Target, the ribonuclease VapC from Actinomycetes: MIVVDASVFVHALLDEAVTGQQCRKALESDDRWIAPQHWTVEVLSVVRRLLRAGKIADGRAADAVAALEKLDPEVPLTRVLVPRIWELRGNLTAYNAAYVAAAEAYDCELLTTDVRLSRAPGVRCAVRLLTPL

Starting nanobody, numbered sequentially along its chain: EVQVVESGGGLVQPGGSLRLSCAASGFTTFSRRRVIAWYRQAPGNQHERVAIITWSGSTDYPDSVKGRFTISRDNAKNTGYLQMNSLKSEDTAVYYCARLNIFGLLFGQGGYWGQGTQVTVSS

Co-folded model of the target and the binder:
Amino acid sequence: MIVVDASVFVHALLDEAVTGQQCRKALESDDRWIAPQHWTVEVLSVVRRLLRAGKIADGRAADAVAALEKLDPEVPLTRVLVPRIWELRGNLTAYNAAYVAAAEAYDCELLTTDVRLSRAPGVRCAVRLLTPL
Amino acid sequence: EVQVVESGGGLVQPGGSLRLSCAASGFTTFSRRRVIAWYRQAPGNQHERVAIITWSGSTDYPDSVKGRFTISRDNAKNTGYLQMNSLKSEDTAVYYCARLNIFGLLFGQGGYWGQGTQVTVSS
């Protein structure tokens, strides 16, 4: 089982290149995905931003959103994660700390494409960074 | 070697029913994240998707078959089913089963396909 950062879902849904291929491969290799309650809204926010910036076409955005509706990670209650999210407040936003708190609570690794999250001090989970070689 | 085999096709009169099956073999395990999709192709036409079911049971159908076709799956048996009711002559086609991940649907790549089963609706 793995905790999946929103960045990994974004790349899996939108990125045809190497990082997207790595994200899709990682997701296909593990059948139990976990994400915080806000993960869907984070992915939607990124898709919207890319569409408004002209980085993706309307059709690509619509296809990504339709596929997002079908993704079903396990979603822990944010309330359960609150003590650990708050403990991490010095080094991480609450949004990012929720992913770390979930990975620690489930005793599994966190998948991300964000180098800054992979380098965050004080985390007690393994972090797997998915980037181009 | 993974194989996907369709069965249950045949000749039926208009208004009749058929149930297609989609069995997978050659896996020691089968990913729960694979969707089952049914496509059909009549001579001279492009492939048309007629049903999809996710691993969680969510379904989707085009308007041409909605209300007449029902897709289901048995994950324990690695088998999908397409119940086709109220069949019409325009449903005559070769029906293909595909086992895809959701990202394969987006990028049009990968997956495991059967060889097809003929469905003929004729008086």

All structures and binding outcomes described here were computed predictions, and none was measured.

## Variant 1: R33->N

The binder mutation R33->N in CDR1 ranked higher than the starting design and became the running best. Arginine had formed a salt bridge with target D72. Asparagine instead packed against that residue and hydrogen-bonded to its backbone, while keeping the bond to the target D31 backbone and the packing on target W33.

The pose shifted: binder R32 took over the salt bridge and also bonded to the target D72 backbone, and binder R34 reached the backbone of target E28. These added bonds may have outweighed the contacts lost between binder N101 and target E28 and between binder L106 and target L13.

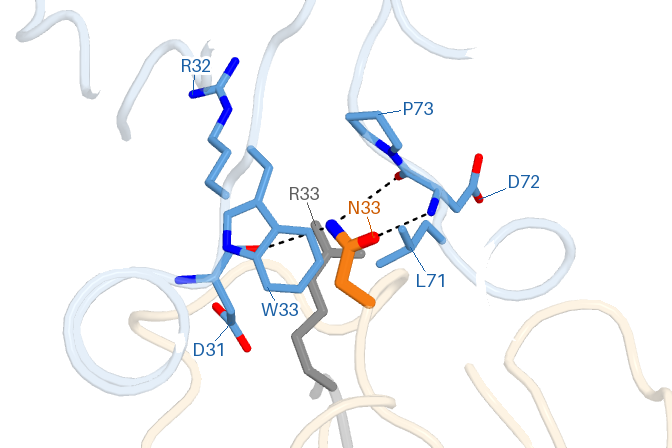
R33->N, with the old side chain in gray, the new one in orange and target residues, including D31, W33 and D72, in blue. Here and below, any dashes link polar atoms that lie close in one sampled model; the description keeps to bonds found in a majority of the models.

## Variant 2: W55->Y, F107->Y

Pairing W55->Y in CDR2 with F107->Y in CDR3 gave a design superior by the score, and both mutations were carried forward. Neither residue at binder position 55 had a stable target contact. F107 had rested only on target R24, whereas tyrosine also packed against target L13 and E16 and hydrogen-bonded to the L13 backbone and target R60. Its added hydroxyl was the likelier source of the gain, although the mutations were not separated.

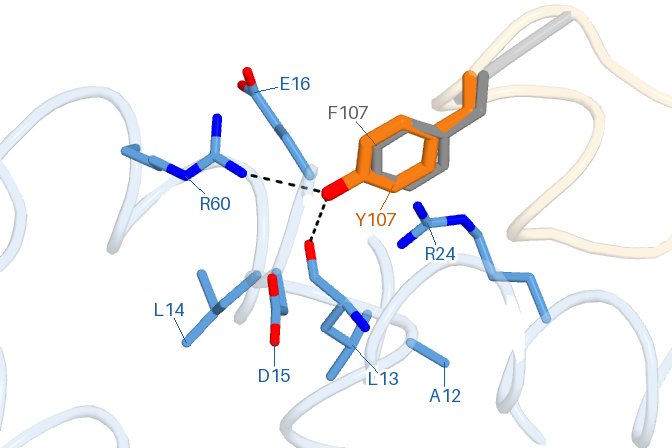
F107->Y beside target L13, E16, R24 and R60.

## Variant 3: F30->W, R34->K, F103->L

With F30->W and R34->K in CDR1 and F103->L in CDR3, the design ranked far lower than the running best. F103 had occupied a largely hydrophobic patch formed by target A12, L13, R24, L27, W33 and L71. The smaller leucine no longer reached R24 and probably filled the site less well. Binder position 30 also lost its packing on target R32, and lysine kept the salt bridges of binder R34 but not its bond to the target E28 backbone. Any of these losses could have contributed.

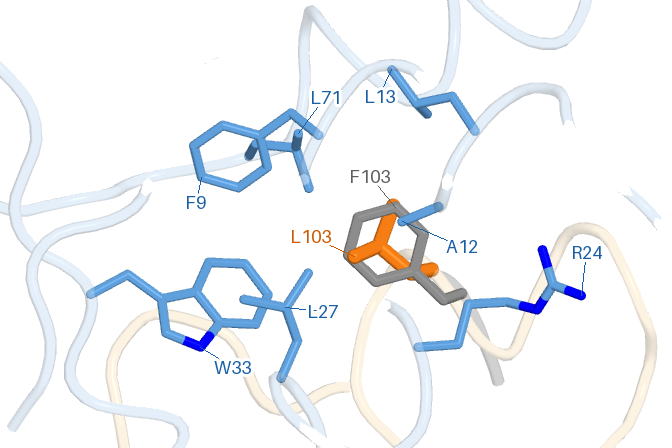
F103->L among target F9, A12, L13, R24, L27, W33 and L71.

## Variant 4: F27->V, R34->K, L106->F

F27->V and R34->K in CDR1, with L106->F in CDR3, proved far inferior by the score. Binder position 27 gave up only a faint contact with target D31, and position 106 stayed against target A67. Lysine retained the salt bridge to target E28 but lost the bond to its backbone and the bridge to D31, perhaps because one amino group spans fewer partners than arginine's guanidinium. Binder N33 also lost its bond to target D31, and Y107 its packing on target L13.

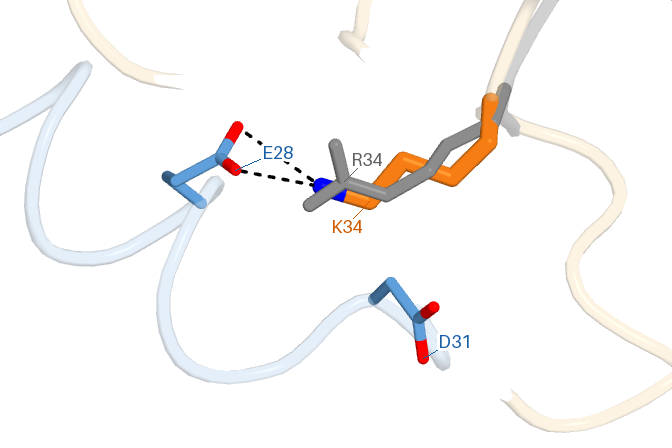
R34->K next to target E28 and D31.

## Variant 5: R32->L, I52->Q, G111->N

Combining binder R32->L in CDR1, I52->Q in CDR2 and G111->N in CDR3 sent the ranking far lower. Leucine could make neither the salt bridge nor the hydrogen bond that arginine had made with target D72. The backbone bond from G111 to target E28 disappeared, while binder position 52 still only grazed target K70. The pose shifted, and despite new contacts from binder R34 and S56, N33 lost both backbone partners and its packing on target W33. Disruption of this CDR1 network was a plausible cause.

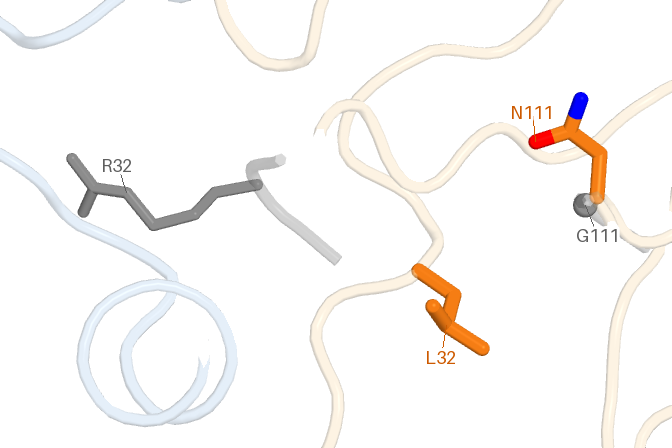
Binder R32->L and G111->N, with the old binder laid onto the new pose and no target residue near enough to be drawn.

## Variant 6: V35->L, T54->S

V35->L in CDR1 and T54->S in CDR2 left the ranking about level, and the running best was retained. Neither position had a persistent target contact before or after, which fitted the neutral result. Binder L106 came away from target A67 at no evident cost.

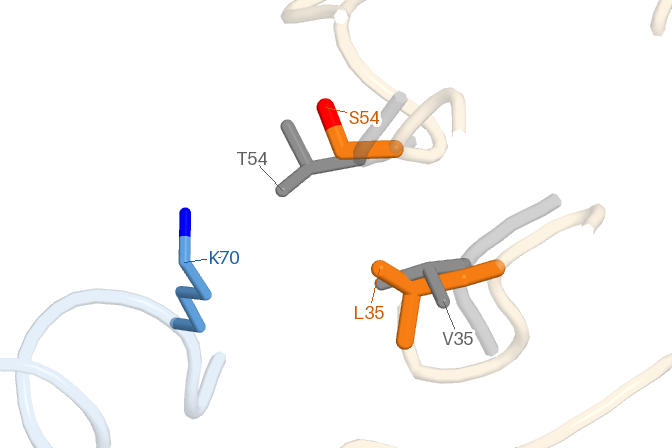
V35->L and T54->S, shown with target K70.

## Variant 7: I102->F, Y107->D

The CDR3 pair I102->F and Y107->D ranked lower than the running best. Phenylalanine kept the same partners as isoleucine, target A67, K70 and L71. Aspartate lost all of the tyrosine's packing and hydrogen bonds and placed a negative charge near target E28, so lost contact and repulsion seemed the likeliest explanation. Binder N101 gained a bond to the target L27 backbone, while binder R32 lost its bond to the target D72 backbone.

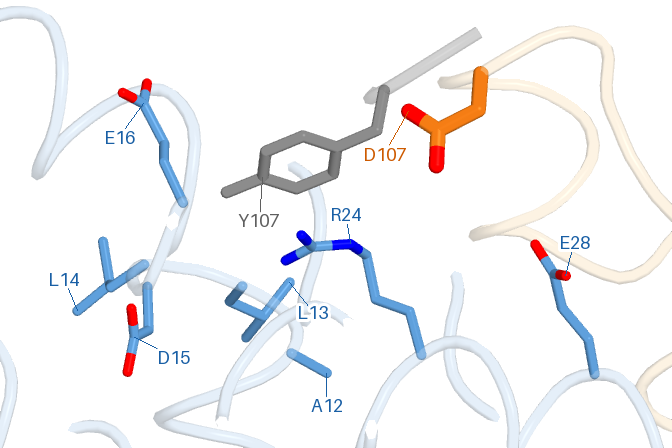
Y107->D near target L13, E16, R24 and E28.

## Variant 8: Q109->K

By the score, Q109->K in CDR3 was roughly equal to the running best, and it was not kept. Glutamine had only brushed target R24, and lysine found no lasting partner, so this side chain appeared to contribute little.

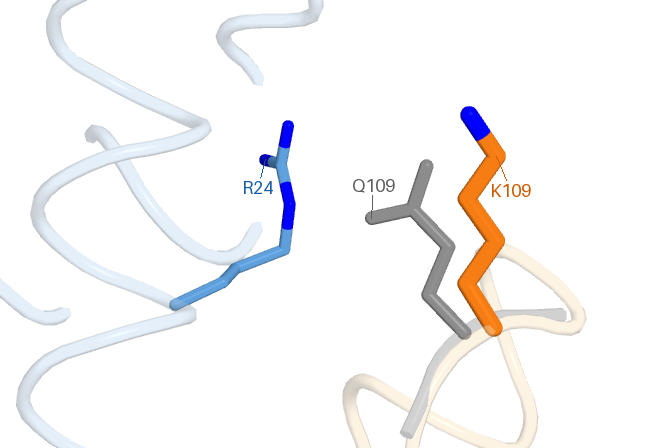
Q109->K alongside target R24.

## Variant 9: R34->Q, Y107->F, G110->A

A variant carrying R34->Q in CDR1 with Y107->F and G110->A in CDR3 was far inferior by the score. Neutral glutamine lost the arginine's contacts with target E28 and D31. Phenylalanine still lay against target L13, E16 and R24, and added L14, but without a hydroxyl it lost both hydrogen bonds. Binder position 110 gave up a marginal contact with target E28, and binder R32 and N33 each lost a bond to the target backbone. The drop may have reflected these polar losses together.

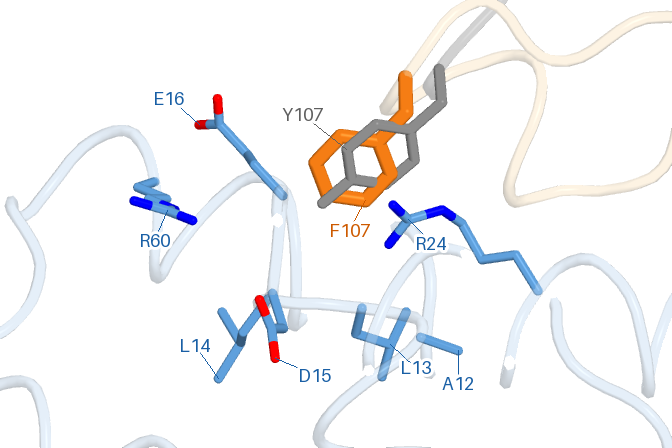
Y107->F with target L13, L14, E16, R24 and R60.

## Variant 10: T29->S, L100->A, G104->A

T29->S in CDR1, together with L100->A and G104->A in CDR3, ranked higher, and all three entered the running best. Only A104 reached the target, lightly touching E28. Binder S31 gained a bond to the target D31 backbone and I52 settled against target K70, while binder R34 lost its bond and salt bridge to target E28 and its packing on D31. This mixed exchange did not clearly explain the gain, which may have come from a change in loop shape.

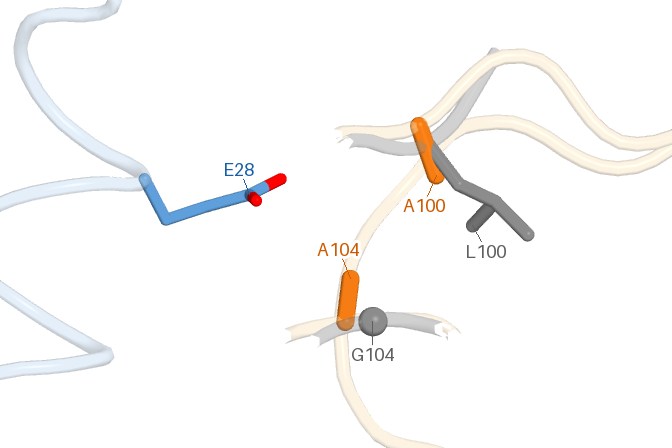
G104->A and L100->A, shown with target E28.

## Variant 11: R32->Y, I102->F, F103->N

Binder R32->Y in CDR1, plus I102->F and F103->N in CDR3, ranked far lower. The complex could not be modelled reliably, so the new contacts were unknown. In the running best, binder R32 had engaged target D72 and E74, I102 had covered target A67, K70 and L71, and F103 had filled the hydrophobic patch. A small polar asparagine would be expected to suit that patch poorly, but its effect was not isolated.

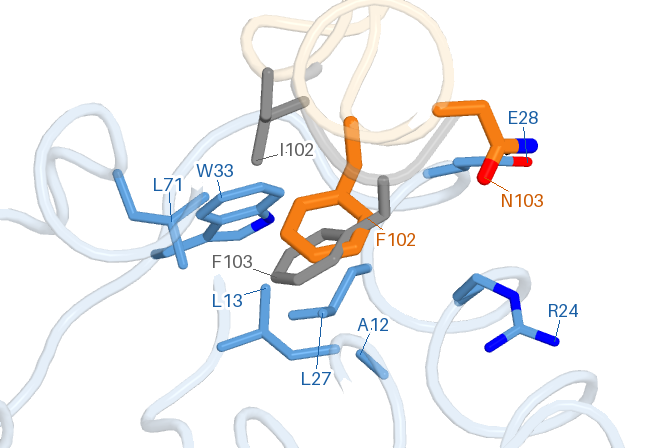
F103->N and I102->F, shown with target residues including L13, L27, W33 and L71.

## Variant 12: T54->S, S58->V, N101->T

Introducing T54->S and S58->V in CDR2 and N101->T in CDR3 made the design superior by the score, and it became the running best. S54 stayed against target K70, and V58 added packing there, presumably on the lysine's hydrocarbon stem. T101 preserved the hydrogen bond to target E28 and the contact with target W33, and also packed against E28.

The backbones of binder Y55 and S56 now bonded to target D72, while CDR1 lost its salt bridge there and two hydrogen bonds. Closer engagement of CDR2 may have more than repaid those losses.

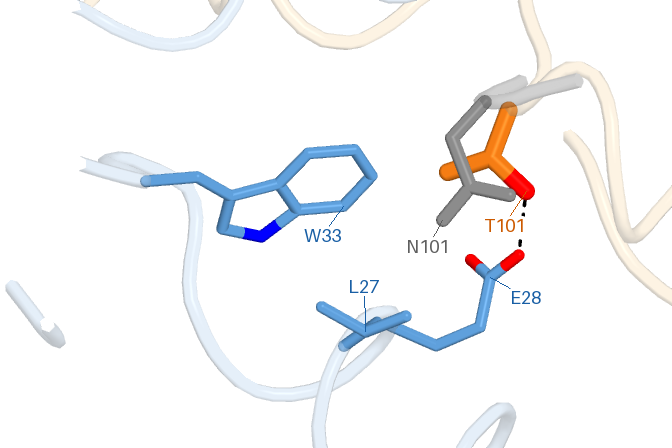
N101->T beside target L27, E28 and W33.

## Variant 13: Y55->N, V58->Y, I102->W

After Y55->N and V58->Y in CDR2 and I102->W in CDR3, the design ranked far lower. Binder position 55 lost its backbone bond and packing with target D72, although position 58 still met target K70. Tryptophan kept target L71 but exchanged A67 for K70, and binder I52, S54 and S56 all lost contacts. The two bulkier side chains may have crowded CDR2 away, a loss that renewed CDR1 bonds apparently did not offset.

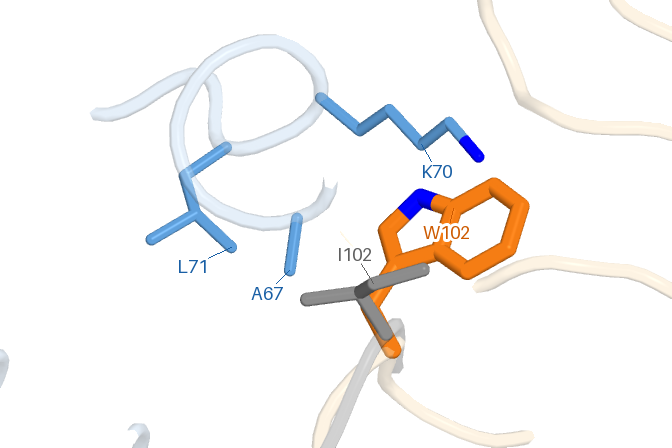
I102->W with target A67, K70 and L71.

## Variant 14: R34->Q

On its own, R34->Q in CDR1 ranked about even with the running best and was not adopted. The salt bridge to target D31 vanished, as did the packing of binder V58 on target K70, while binder N33 gained a bond to the target D30 backbone. The charge seemed dispensable in this background, where the arginine no longer held target E28 as it had when variant 9 was made.

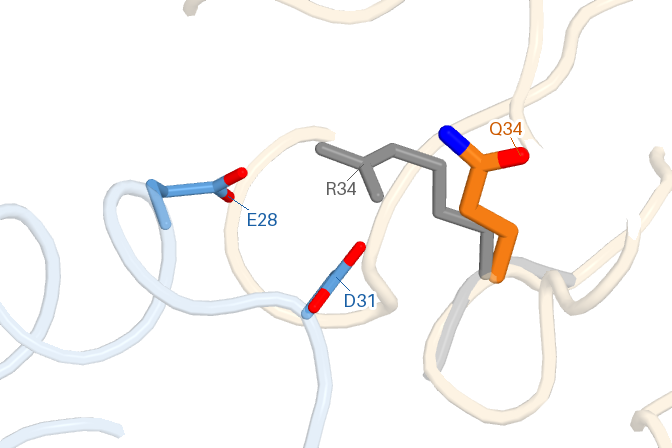
R34->Q near target E28 and D31.

## Variant 15: I52->E, V58->Y, Y107->Q

I52->E and V58->Y in CDR2, joined by Y107->Q in CDR3, were far inferior by the score. Glutamate added a salt bridge to target K70, but Y58 left that lysine and only skimmed target E69. Glutamine kept the packing on target R24 while losing target L13 and E16. Binder S54 and Y55 also lost their contacts. New salt bridges, including those from binder R32 and R34, apparently could not replace the lost packing and hydrogen bonds.

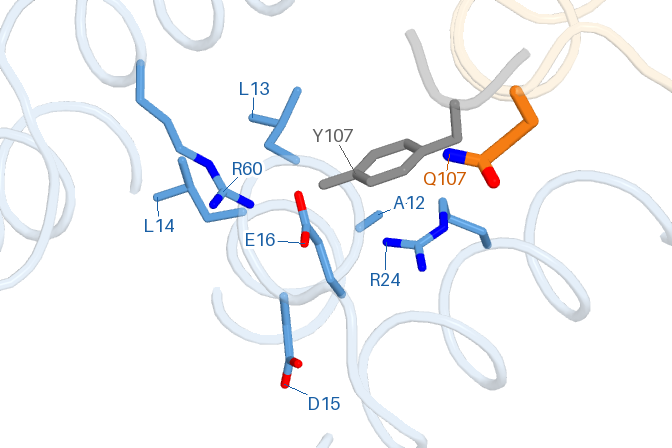
Y107->Q, shown with target L13, E16, R24 and R60.

## Variant 16: Y55->R, I102->V, Y107->F

With Y55->R in CDR2 and I102->V and Y107->F in CDR3, the ranking was lower. Despite its opposite charge, arginine scarcely reached target D72, which tyrosine had held by packing and a backbone bond. Valine kept target A67 and L71 and added K70. Phenylalanine again preserved packing but lost the bond to the target L13 backbone. Binder R32 also lost its bond to target D72, and F103 its contact with target F9. The missing hydrogen bonds offered a plausible explanation.

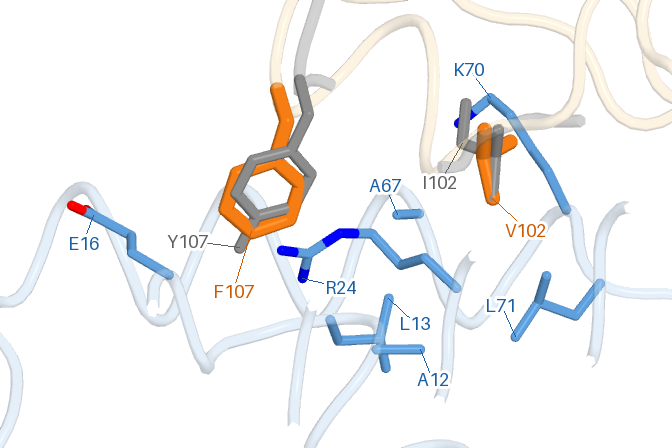
Y107->F and I102->V among target L13, E16, R24, A67, K70 and L71.

## Variant 17: Y55->H

The single CDR2 mutation Y55->H was inferior by the score. Histidine made only glancing contact with target D72, losing the tyrosine's packing and backbone bond, and neighbouring binder S56 lost both of its bonds to that residue. Binder R32 and R34 regained salt bridges. The result suggested that the larger tyrosine ring helped hold CDR2 against the target.

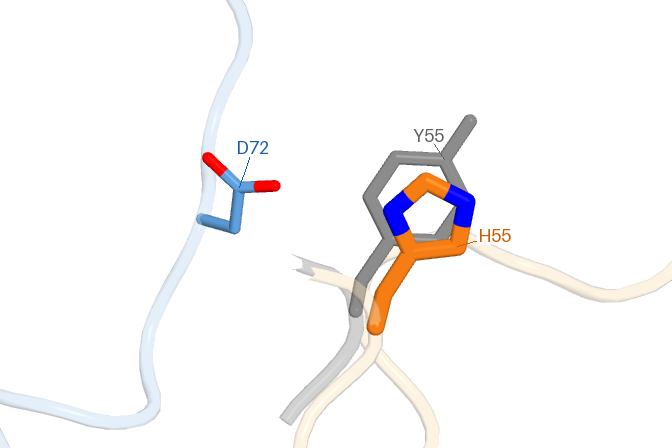
Y55->H next to target D72.

## Final design

Variant 12 was the overall best, ranking far higher than the start, with a confidently predicted interface. It carried T29->S, R33->N, T54->S, W55->Y, S58->V, L100->A, N101->T, G104->A and F107->Y.

Final sequence: EVQVVESGGGLVQPGGSLRLSCAASGFTSFSRNRVIAWYRQAPGNQHERVAIISYSGVTDYPDSVKGRFTISRDNAKNTGYLQMNSLKSEDTAVYYCARATIFALLYGQGGYWGQGTQVTVSS

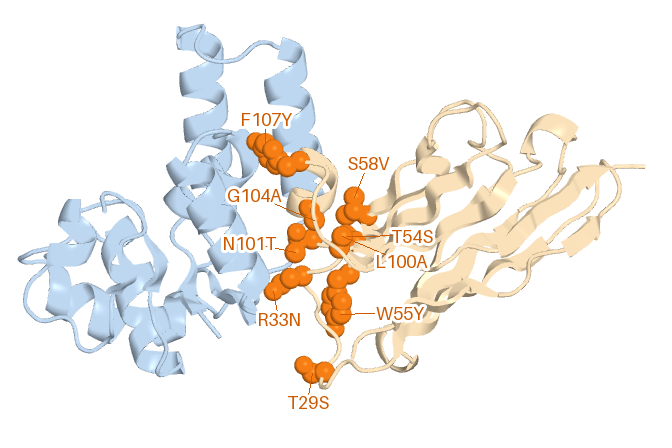
The whole final complex, with the target in pale blue, the binder in pale orange and side chains that differ from the start as orange spheres.

## What the target wants from a binder

The predictions favored a hydrophobic CDR3 core, with phenylalanine at binder position 103 in the patch around target L13, L27, W33 and L71, and isoleucine at 102 against target A67 and L71. At binder 107 they favored tyrosine, which combined ring packing with a bond to the target L13 backbone. Threonine at 101 supplied a small hydrogen-bonding partner for target E28.

Around that core, the favored design bonded to the backbone of target D31 and D72 through binder N33 and R32. Its CDR2 held target D72 with Y55 and S56, and surrounded target K70 with I52, S54, V58 and a salt bridge from D60. Only the preferences for asparagine over arginine at 33 and tyrosine over histidine at 55 were isolated by single mutations.

The predictions disfavored combinations that put a smaller or polar residue at binder 103, placed aromatics at 58 or 102, or replaced binder R32, Y55 or Y107. They tolerated glutamine at 34 in the final background, and generally favored preserving packing and backbone hydrogen bonds over adding salt bridges.